Scientist: A helix-borne phenylalanine stands out at this site, on a GIY-YIG catalytic domain-containing protein from Flavobacteriales.

The target sequence is MNEIFKPENFKSLKDLDECKLNFAGIYALRIMDISSFPLQLRSEIEDKKSSIIYIGKASKNLGKRLEEECRGKSHGTFFRGIGALINFKPPKGSLIGKANSNNYKFSSIDSAKIINWMNDNLQFDYLKVEKNIDFIEKDLIKHFEPILNTTHNPKKSKYLALLRKECINIALE

The starting nanobody is QVQLQESGGGLVQAGGSLRLSCAASGSISSIILMGWYRQAPGKQREFVAISWVFGDKYAGSVKGRFTISRDNAKNTVYLQMNSLEPEDTAVYYCNVIHLRNSYWGQGTQVTVSA

In silico complex, binder last:
């Protein structure tokens, strides 16, 4: 049954109201039109089962997690992945002398552009799940093979991995 | 809206068997996952078994003794509990994910006497 995270049930990310999602669960992000991605990534997507690009979880507050991921409150793995995919780079040398050499941030101006791009091009859906969130998330990632998930995803994007490395190198220049 | 009704609990001697049922009713269109959890007095609710599109999964403590199964025509999930031990004594709860929402039953008591 392909009834989980059906495209017609997704809502625009710009319509996210985090206060209405104050519960534990699993979220999915999908791309509305794959032509919004660079050509190299599209060739990897053409063999994928769905337009879902990321699956994540929240053990307590799904709305707050989505806000953190999609509105630039932190520059986590997902946010950095999107920024890299749409050709943003962190400031040169911004990680020099820092203990965490992989956790660069984009500039404030570029972050705003990344957020606007996500609002225009991404949709979300969710499942309310109180128990066993970790293995439910793992099974969903194995099934949908979302291109932006790196953990638990045997078919993660090689092109995205190159872009992430470029961003790290620039941040360390 | 989905309502859940568990049945089949009761008192049984150690080594015995019970079969729990949970029927879902109401506006049913797409049941994603059906499962069983249990809560012993003074303890947190713990996972027992789930059945969904990626197969059946069991807690280690019940694997080999308990079997989950579904009758999709009746929107019902079953838990066959064999070789019951006093440590299996708990209130057993049905859980269903329908569309986006999680639903819980009221629970059914299972008591295993030594």
């Amino acid at each position: 049954m392909n009834e989980i995270f059906k495209p017609e049930n997704f809502k625009s990310l710009k319509d996210l109201d985090e206060c209405k999602l104050n519960f534990a669960g699993i979220y999915a992000l999908r791309i509305m039109d794959i032509s919004s991605f660079p050509l190299q990534l599209r060739s990897e997507i053409e063999d994928k089962k769905s337009s879902i690009i990321y699956i994540g979880k929240a053990s307590k507050n799904l709305g707050k997690r989505l806000e953190e991921e999609c509105r630039g409150k932190s520059h986590g793995t997902f946010f950095r992945g999107i920024g890299a995919l749409i050709n943003f780079k962190p400031p040169k040398g911004s990680l020099i002398g820092k203990a965490n050499s992989n956790n660069y941030k984009f500039s404030s101006i570029d972050s705003a552009k990344i957020i606007n791009w996500m609002n225009d091009n991404l949709q979300f859906d969710y499942l309310k799940v109180e128990k066993n969130i970790d293995f439910i998330e793992k099974d969903l990632i194995k099934h949908f093979e979302p291109i932006l998930n790196t953990t638990h995803n045997p078919k993660k994007s090689k092109y995205l991995a190159l872009l992430r490395k470029e961003c790290i190198n620039i941040a360390l220049e | 809206q989905v309502q859940l009704q568990e049945s089949g609990g009761g008192l049984v001697q150690a080594g015995g068997s019970l079969r729990l049922s949970c029927a879902a009713s109401g506006s049913i269109s797409s049941i994603i996952l059906m499962g069983w959890y249990r809560q012993a007095p003074g303890k947190q609710r713990e996972f027992v078994a789930i059945s969904w599109v990626f197969g059946d999964k069991y807690a280690g403590s019940v694997k080999g003794r308990f079997t989950i199964s579904r009758d999709n025509a009746k929107n019902t999930v079953y838990l066959q509990m064999n070789s019951l031990e006093p440590e299996d004594t708990a209130v057993y709860y049905c859980n269903v994910i329908h569309l986006r929402n999680s639903y819980w039953g009221q629970g059914t008591q299972v008591t295993v006497s030594a």

Colleague: That is target Phe135, against binder Phe47, Ile50 and Lys57. Numbering is sequential along each chain, not by antibody convention. All structures and outcomes here are computed rather than measured.

Scientist: Take Ile32Thr + Leu33His + Leu99Tyr. In CDR1, Ile32 touches target Glu3 and Ile4, and Leu33 touches target Ile136; CDR3's Leu99 grazes target Leu127. What happens to binding?

Colleague: Decline, as predicted. No reliable pose emerges. Making greasy contacts more polar may hurt, but the replacements can't be separated.

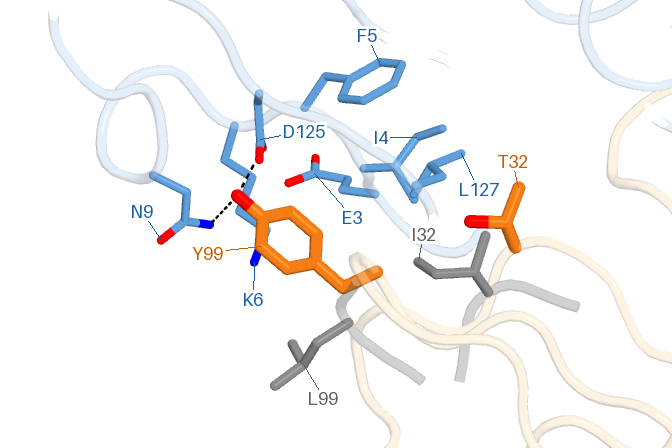
Leu99Tyr and Ile32Thr near target Glu3, Ile4 and Leu127, with old side chains gray, new ones orange and target residues blue. Only one of the repeated predictions is pictured each time, with dashes for its possible hydrogen bonds; the discussion ignores those that don't recur across predictions.

Scientist: CDR2's Val53 just brushes target Met1. Can I order Val53Gln without worrying about binding?

Colleague: Yes, predicted binding improves, making this the working design. Gln53 lightly touches target Asn2, Glu3 and His143. An amide may suit that polar rim, though such faint contacts explain little.

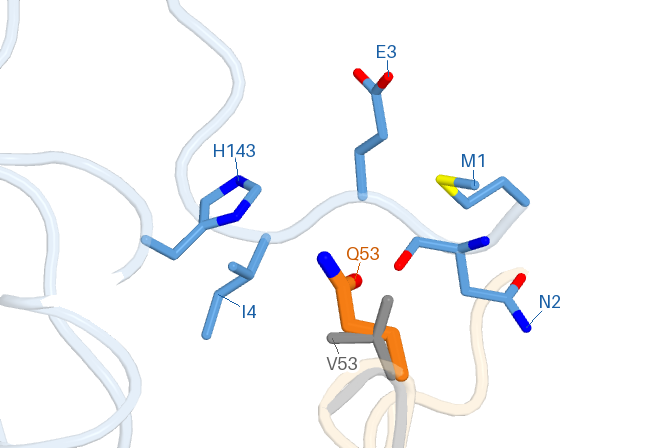
Val53Gln near target Met1, Asn2, Glu3 and His143.

Scientist: What's your verdict on Ile32Val + Ile97Met + Ser102Thr? Ile32 now rests on target Asn2 and Ile4. In CDR3, Ile97 skims target Leu127, Lys128 and Val129, and Ser102 hydrogen-bonds to target Glu130.

Colleague: A predicted hindrance. Val32 adds target Glu3, Met97 meets target Leu127, and Thr102 shifts to target Ile136. Binder Trp52 and Phe54 lose target Asp139, which may be the cost.

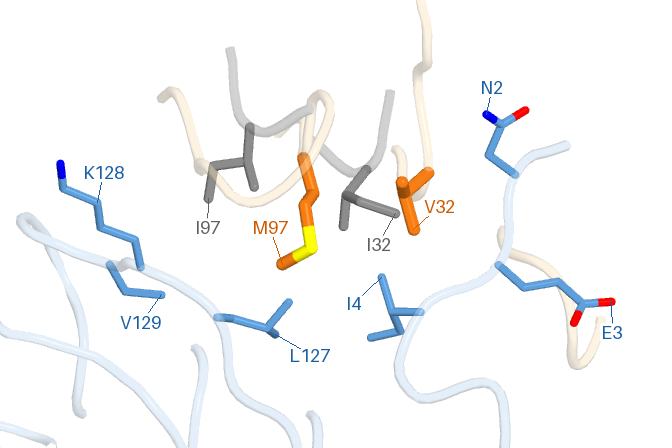
Ile32Val and Ile97Met with target Asn2, Ile4 and Leu127.

Scientist: Does Ile97Met alone, lengthening that lightly touching side chain, make a better binder?

Colleague: No, a worse one in the model. Met97 leans on target Leu127, and target Glu130 trades its hydrogen bond with binder Ser102 for one with Trp104. Perhaps methionine unsettles CDR3 in these surroundings.

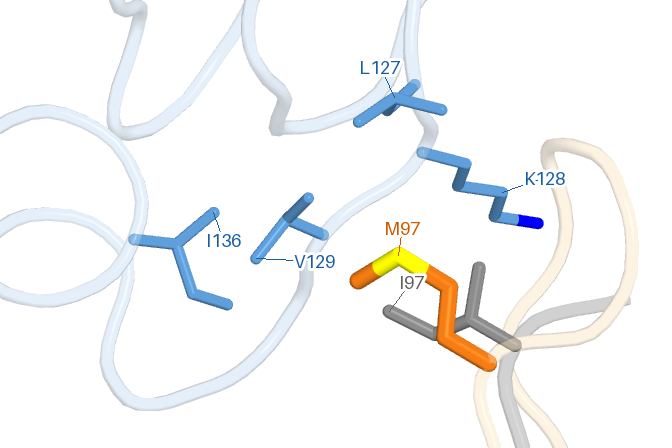
Ile97Met beside target Leu127, Lys128 and Val129.

Scientist: CDR2's Ile50 lies against target Phe135. Any binding penalty from Ile50Phe?

Colleague: None predicted, and no bonus, so the working design stays. The ring reaches target Ile136 as well, but binder Phe54 loses target Asp139, possibly offsetting that.

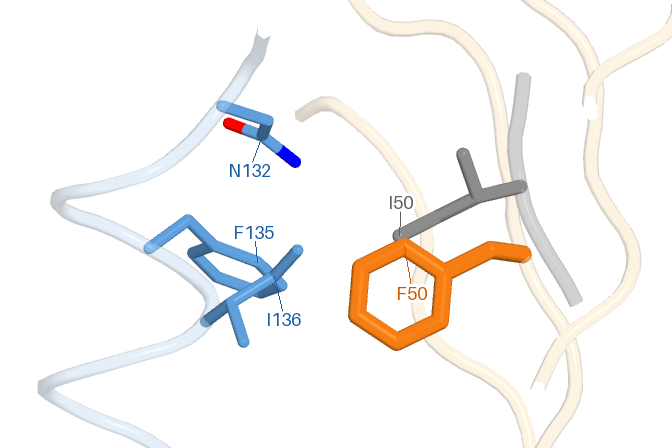
Ile50Phe with target Asn132, Phe135 and Ile136.

Scientist: Now Ile31Tyr + Ile32Ser + Lys57Glu. Ile31's backbone bonds to target Asn2, and Ile32 touches target Asn2 and Ile4. CDR2's Lys57 lies on target Phe135 and salt-bridges target Asp139. The short answer?

Colleague: A steep predicted decline, without a credible pose. Glutamate would put like charges together at target Asp139, though the other replacements may contribute.

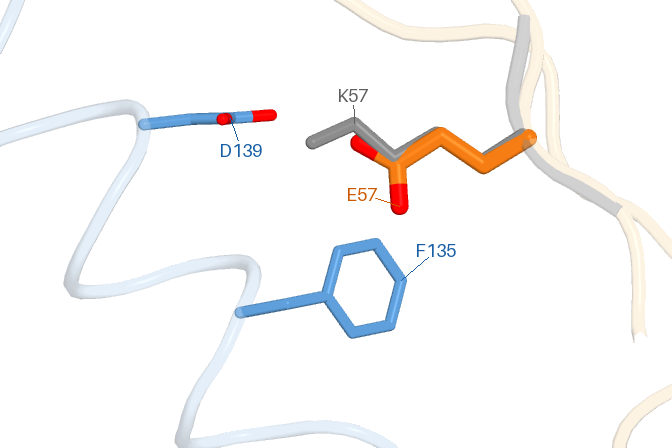
Lys57Glu, laid onto the earlier design's pose, with target Phe135 and Asp139.

Scientist: Is Ser30Lys + Trp52His + Arg100Pro safe to order? CDR1's Ser30 grazes target Asn2 and Glu3. CDR2's Trp52 covers target Ile136, Asp139 and Leu140, hydrogen-bonding to the aspartate. CDR3's Arg100 salt-bridges target Asp125, touches Tyr126, and bonds to the target backbone at Asn9 and Lys128.

Colleague: No, predicted binding drops sharply, and the pose is uncertain. Histidine offers less surface to the helix, and proline lacks both charge and a backbone NH. Either could matter.

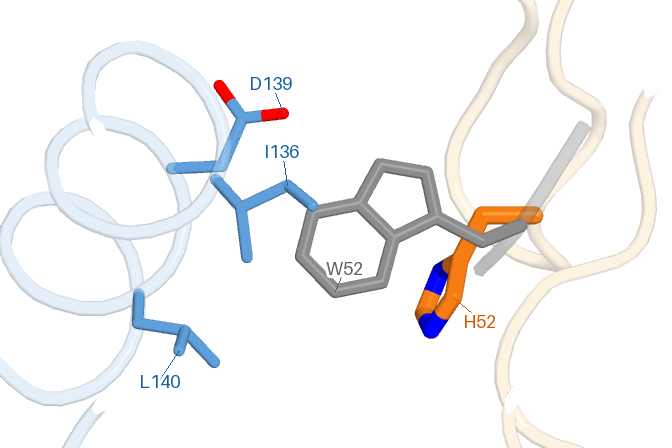
Trp52His, laid onto the earlier design's pose, with target Ile136, Asp139 and Leu140.

Scientist: Ile50 touches target Phe135, while Ile97 and Leu99 only skim the target around Leu127. Is Ile50Phe + Ile97Met + Leu99Thr a help, a hindrance or neither?

Colleague: A predicted help, and the new working design. Phe50 meets target Asn132 and Phe135, and Met97 now reaches target Val129 and Ile136. Thr99 touches target Leu127 and takes over Arg100's backbone bond to target Lys128, while Arg100 swaps target Asn9 for bonds to Tyr126. Threonine favors extended backbones and may help CDR3 pair with the strand, but no mutant isolates it.

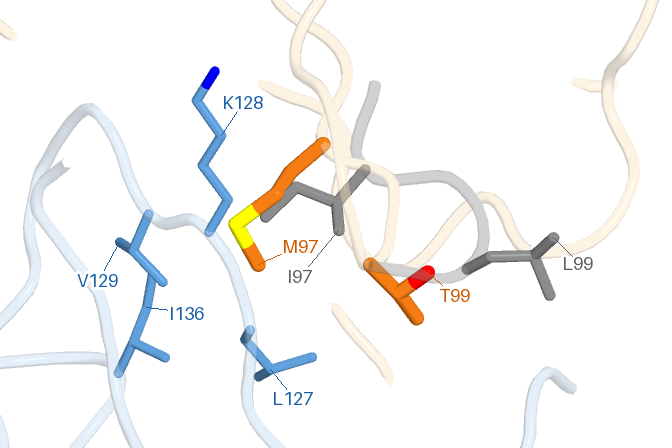
Ile97Met and Leu99Thr with target Leu127, Lys128, Val129 and Ile136.

Scientist: Does Ser30His + Phe54Gln + Arg100Gln make a better binder? Ser30 brushes target Asn2, CDR2's Phe54 covers target Asp139, Leu140 and His143, and Arg100 holds target Asp125 and Tyr126.

Colleague: No, a far worse one by prediction, with no dependable pose. Removing both an aromatic contact and a salt bridge is the likely cause.

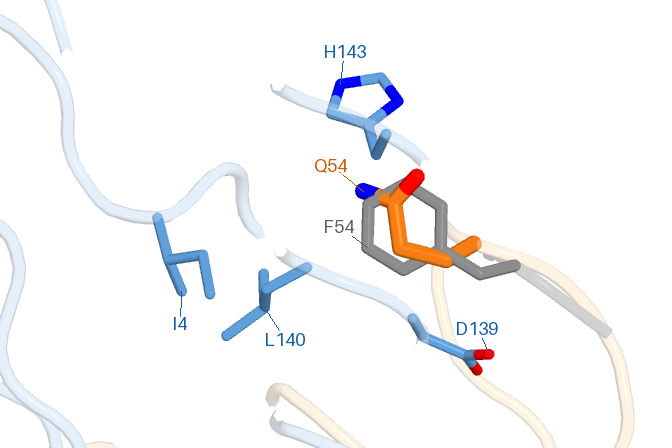
Phe54Gln near target Asp139, Leu140 and His143.

Scientist: Any penalty from Arg100Pro alone, replacing that partner of target Asp125 and Tyr126?

Colleague: Yes, a large predicted one. Pro100 merely grazes target Lys128. Arginine's bonds vanish, and binder Thr99 loses target Leu127 and Lys128, suggesting that position 100 supports the neighboring strand pairing.

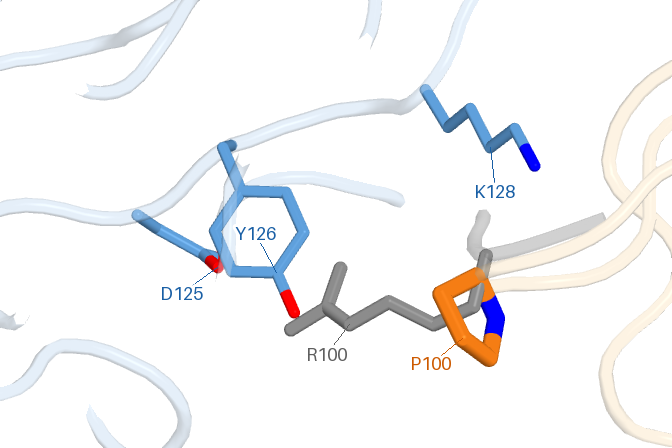
Arg100Pro with target Asp125, Tyr126 and Lys128.

Scientist: Next is Ser30Asn + Ile32Arg + Phe50Leu. Ser30 brushes target Asn2, Ile32 sits on target Ile4 and Leu127, and Phe50 on target Asn132 and Phe135. Briefly?

Colleague: A large predicted decline, with no trustworthy pose. I suspect the charge between hydrophobic side chains, although losing the ring could also count.

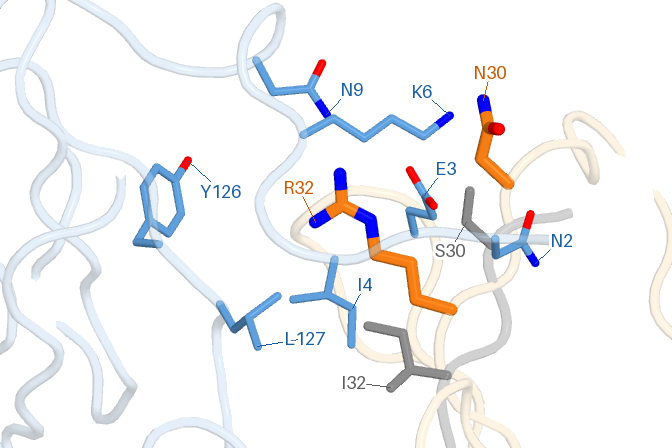
Ile32Arg and Ser30Asn near target Asn2, Glu3, Ile4 and Leu127.

Scientist: Can I order Phe54Ser without losing binding? The ring spans target Asp139, Leu140 and His143.

Colleague: No, the prediction is weaker binding. Ser54 hydrogen-bonds to target Asp139 but leaves the other two, and binder Lys57 loses its salt bridge. A hydroxyl apparently can't replace that broad packing.

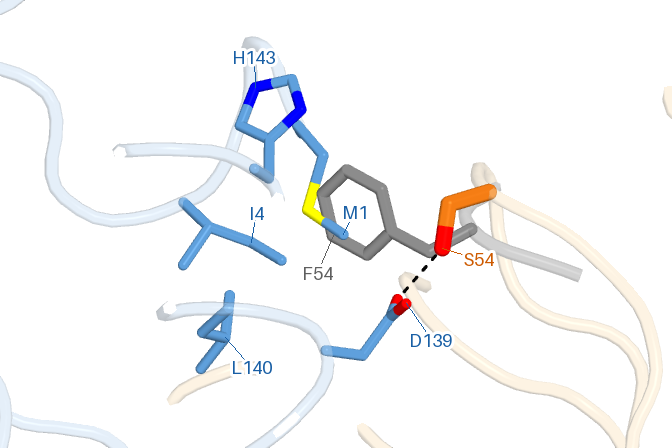
Phe54Ser with target Asp139, Leu140 and His143.

Scientist: Leu33 rests on target Ile136. Does Leu33Ile help or hinder?

Colleague: Neither, really, in the model, so leucine stays. Isoleucine keeps the contact, presumably because it is similarly sized and greasy.

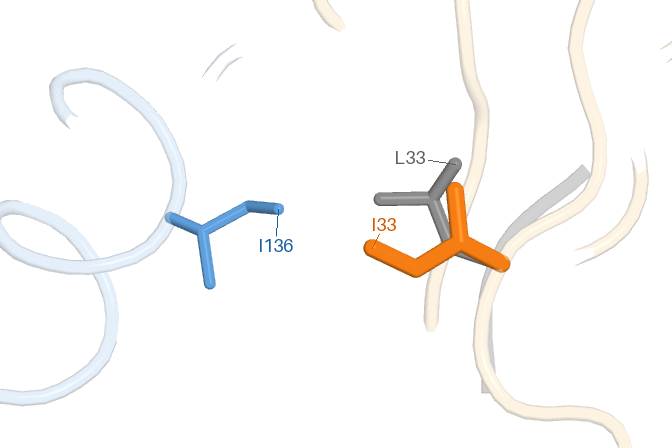
Leu33Ile beside target Ile136.

Scientist: Does Ile32Lys, at the contact with target Ile4 and Leu127, improve the binder?

Colleague: No, predicted binding is far worse, and no convincing pose remains. This lone replacement suggests that the hydrophobic patch rejects a charge, despite target Glu3 nearby.

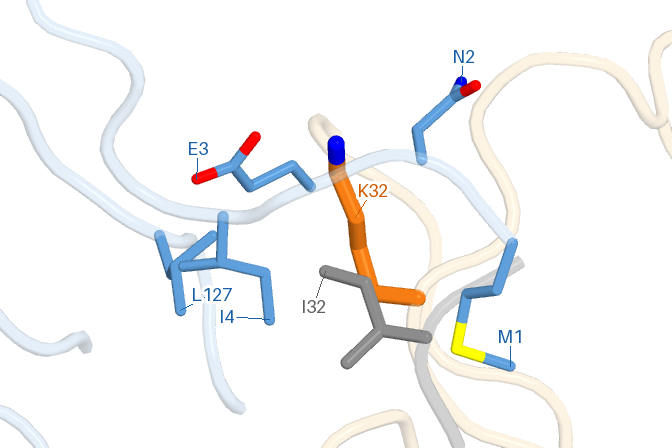
Ile32Lys near target Glu3, Ile4 and Leu127.

Scientist: Any penalty from Ser30His alone, where serine scarcely reaches target Asn2?

Colleague: None predicted, and no gain, so it isn't kept. His30 touches target Glu3, while binder Phe47 loses target Phe135. This rim position seems tolerant, so the earlier mutant containing His30 probably suffered from its glutamines.

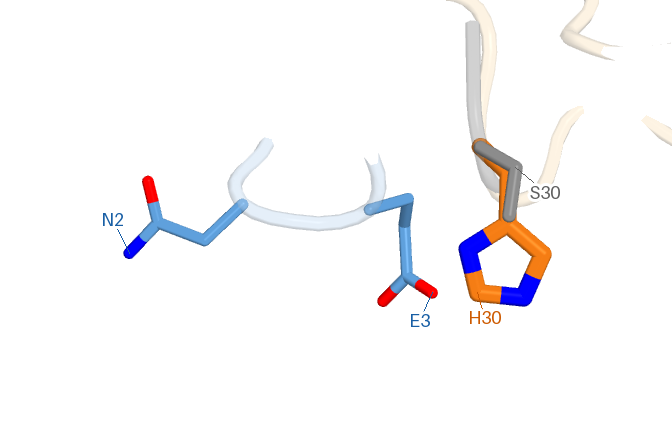
Ser30His with target Asn2 and Glu3.

Scientist: And Arg100Gly, at the contact with target Asp125 and Tyr126?

Colleague: Decline, the model says, though less than with proline. Gly100 only brushes target Lys128, and binder Thr99 and Ser102 lose their hydrogen bonds. Both flexible and rigid replacements weaken predicted binding, which points to arginine's side chain itself.

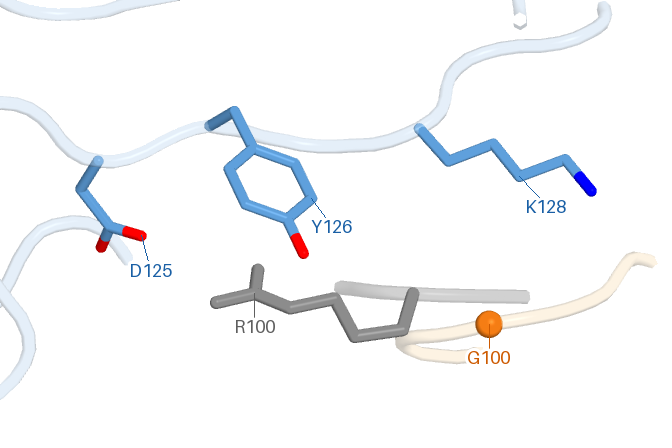
Arg100Gly with target Asp125, Tyr126 and Lys128.

Scientist: Can I safely order Ser30Gly + His98Thr + Ser102Thr? Ser30 grazes target Asn2, CDR3's His98 grazes target Lys128, and Ser102 hydrogen-bonds to target Glu130.

Colleague: Yes, binding is predicted to improve, and all three are kept. Gly30 and Thr98 retain the faint contacts, while Thr102 presses against target Glu130 without the hydrogen bond. The contacts don't explain the gain or single out a replacement.

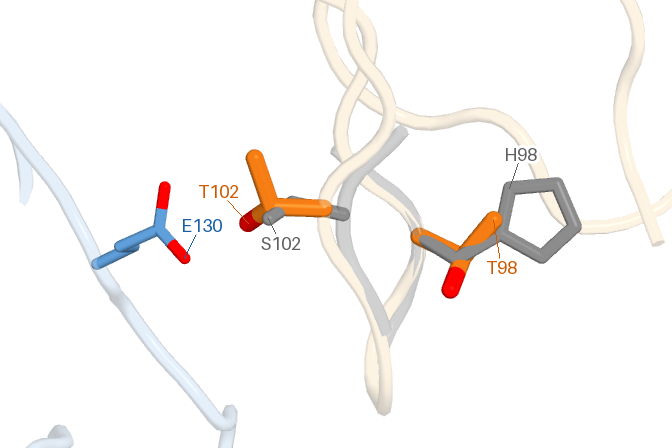
Ser102Thr and His98Thr, with target Glu130.

Scientist: Which design comes out best?

Colleague: That one, carrying Ser30Gly + Ile50Phe + Val53Gln + Ile97Met + His98Thr + Leu99Thr + Ser102Thr. Its predicted binding is far better than at the start, with moderate confidence in the interface.

Its sequence is QVQLQESGGGLVQAGGSLRLSCAASGSISGIILMGWYRQAPGKQREFVAFSWQFGDKYAGSVKGRFTISRDNAKNTVYLQMNSLEPEDTAVYYCNVMTTRNTYWGQGTQVTVSA

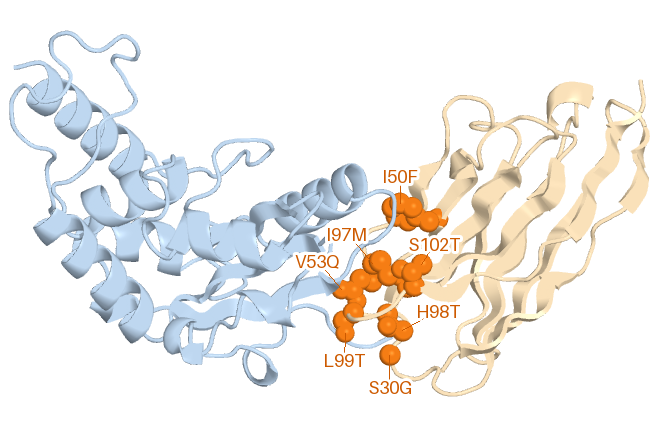
The final complex, with the target pale blue, the binder pale orange and side chains that differ from the start as orange spheres.

Scientist: So what does this target want?

Colleague: The predictions favor aromatic cover for the target helix: binder Phe47 and Phe50 at Phe135, and Trp52 and Phe54 over the stretch from Ile136 to His143, though isoleucine at 50 does about as well as phenylalanine in the earlier design. They favor aliphatic side chains at binder 32 and 33, facing target Ile4 and Ile136, and positive partners for the target's aspartates: Arg100 for Asp125 and, less directly supported, Lys57 for Asp139.

CDR3 pairs with the target strand through Thr99, with Met97 favored only in combination. Framework Tyr37 and Trp104 hold the target loop from Glu130 to Asn132 but are never varied, while binder position 30 allows some latitude. The predictions argue against a positive charge at binder 32, a small polar residue at 54, and giving up the arginine at 100.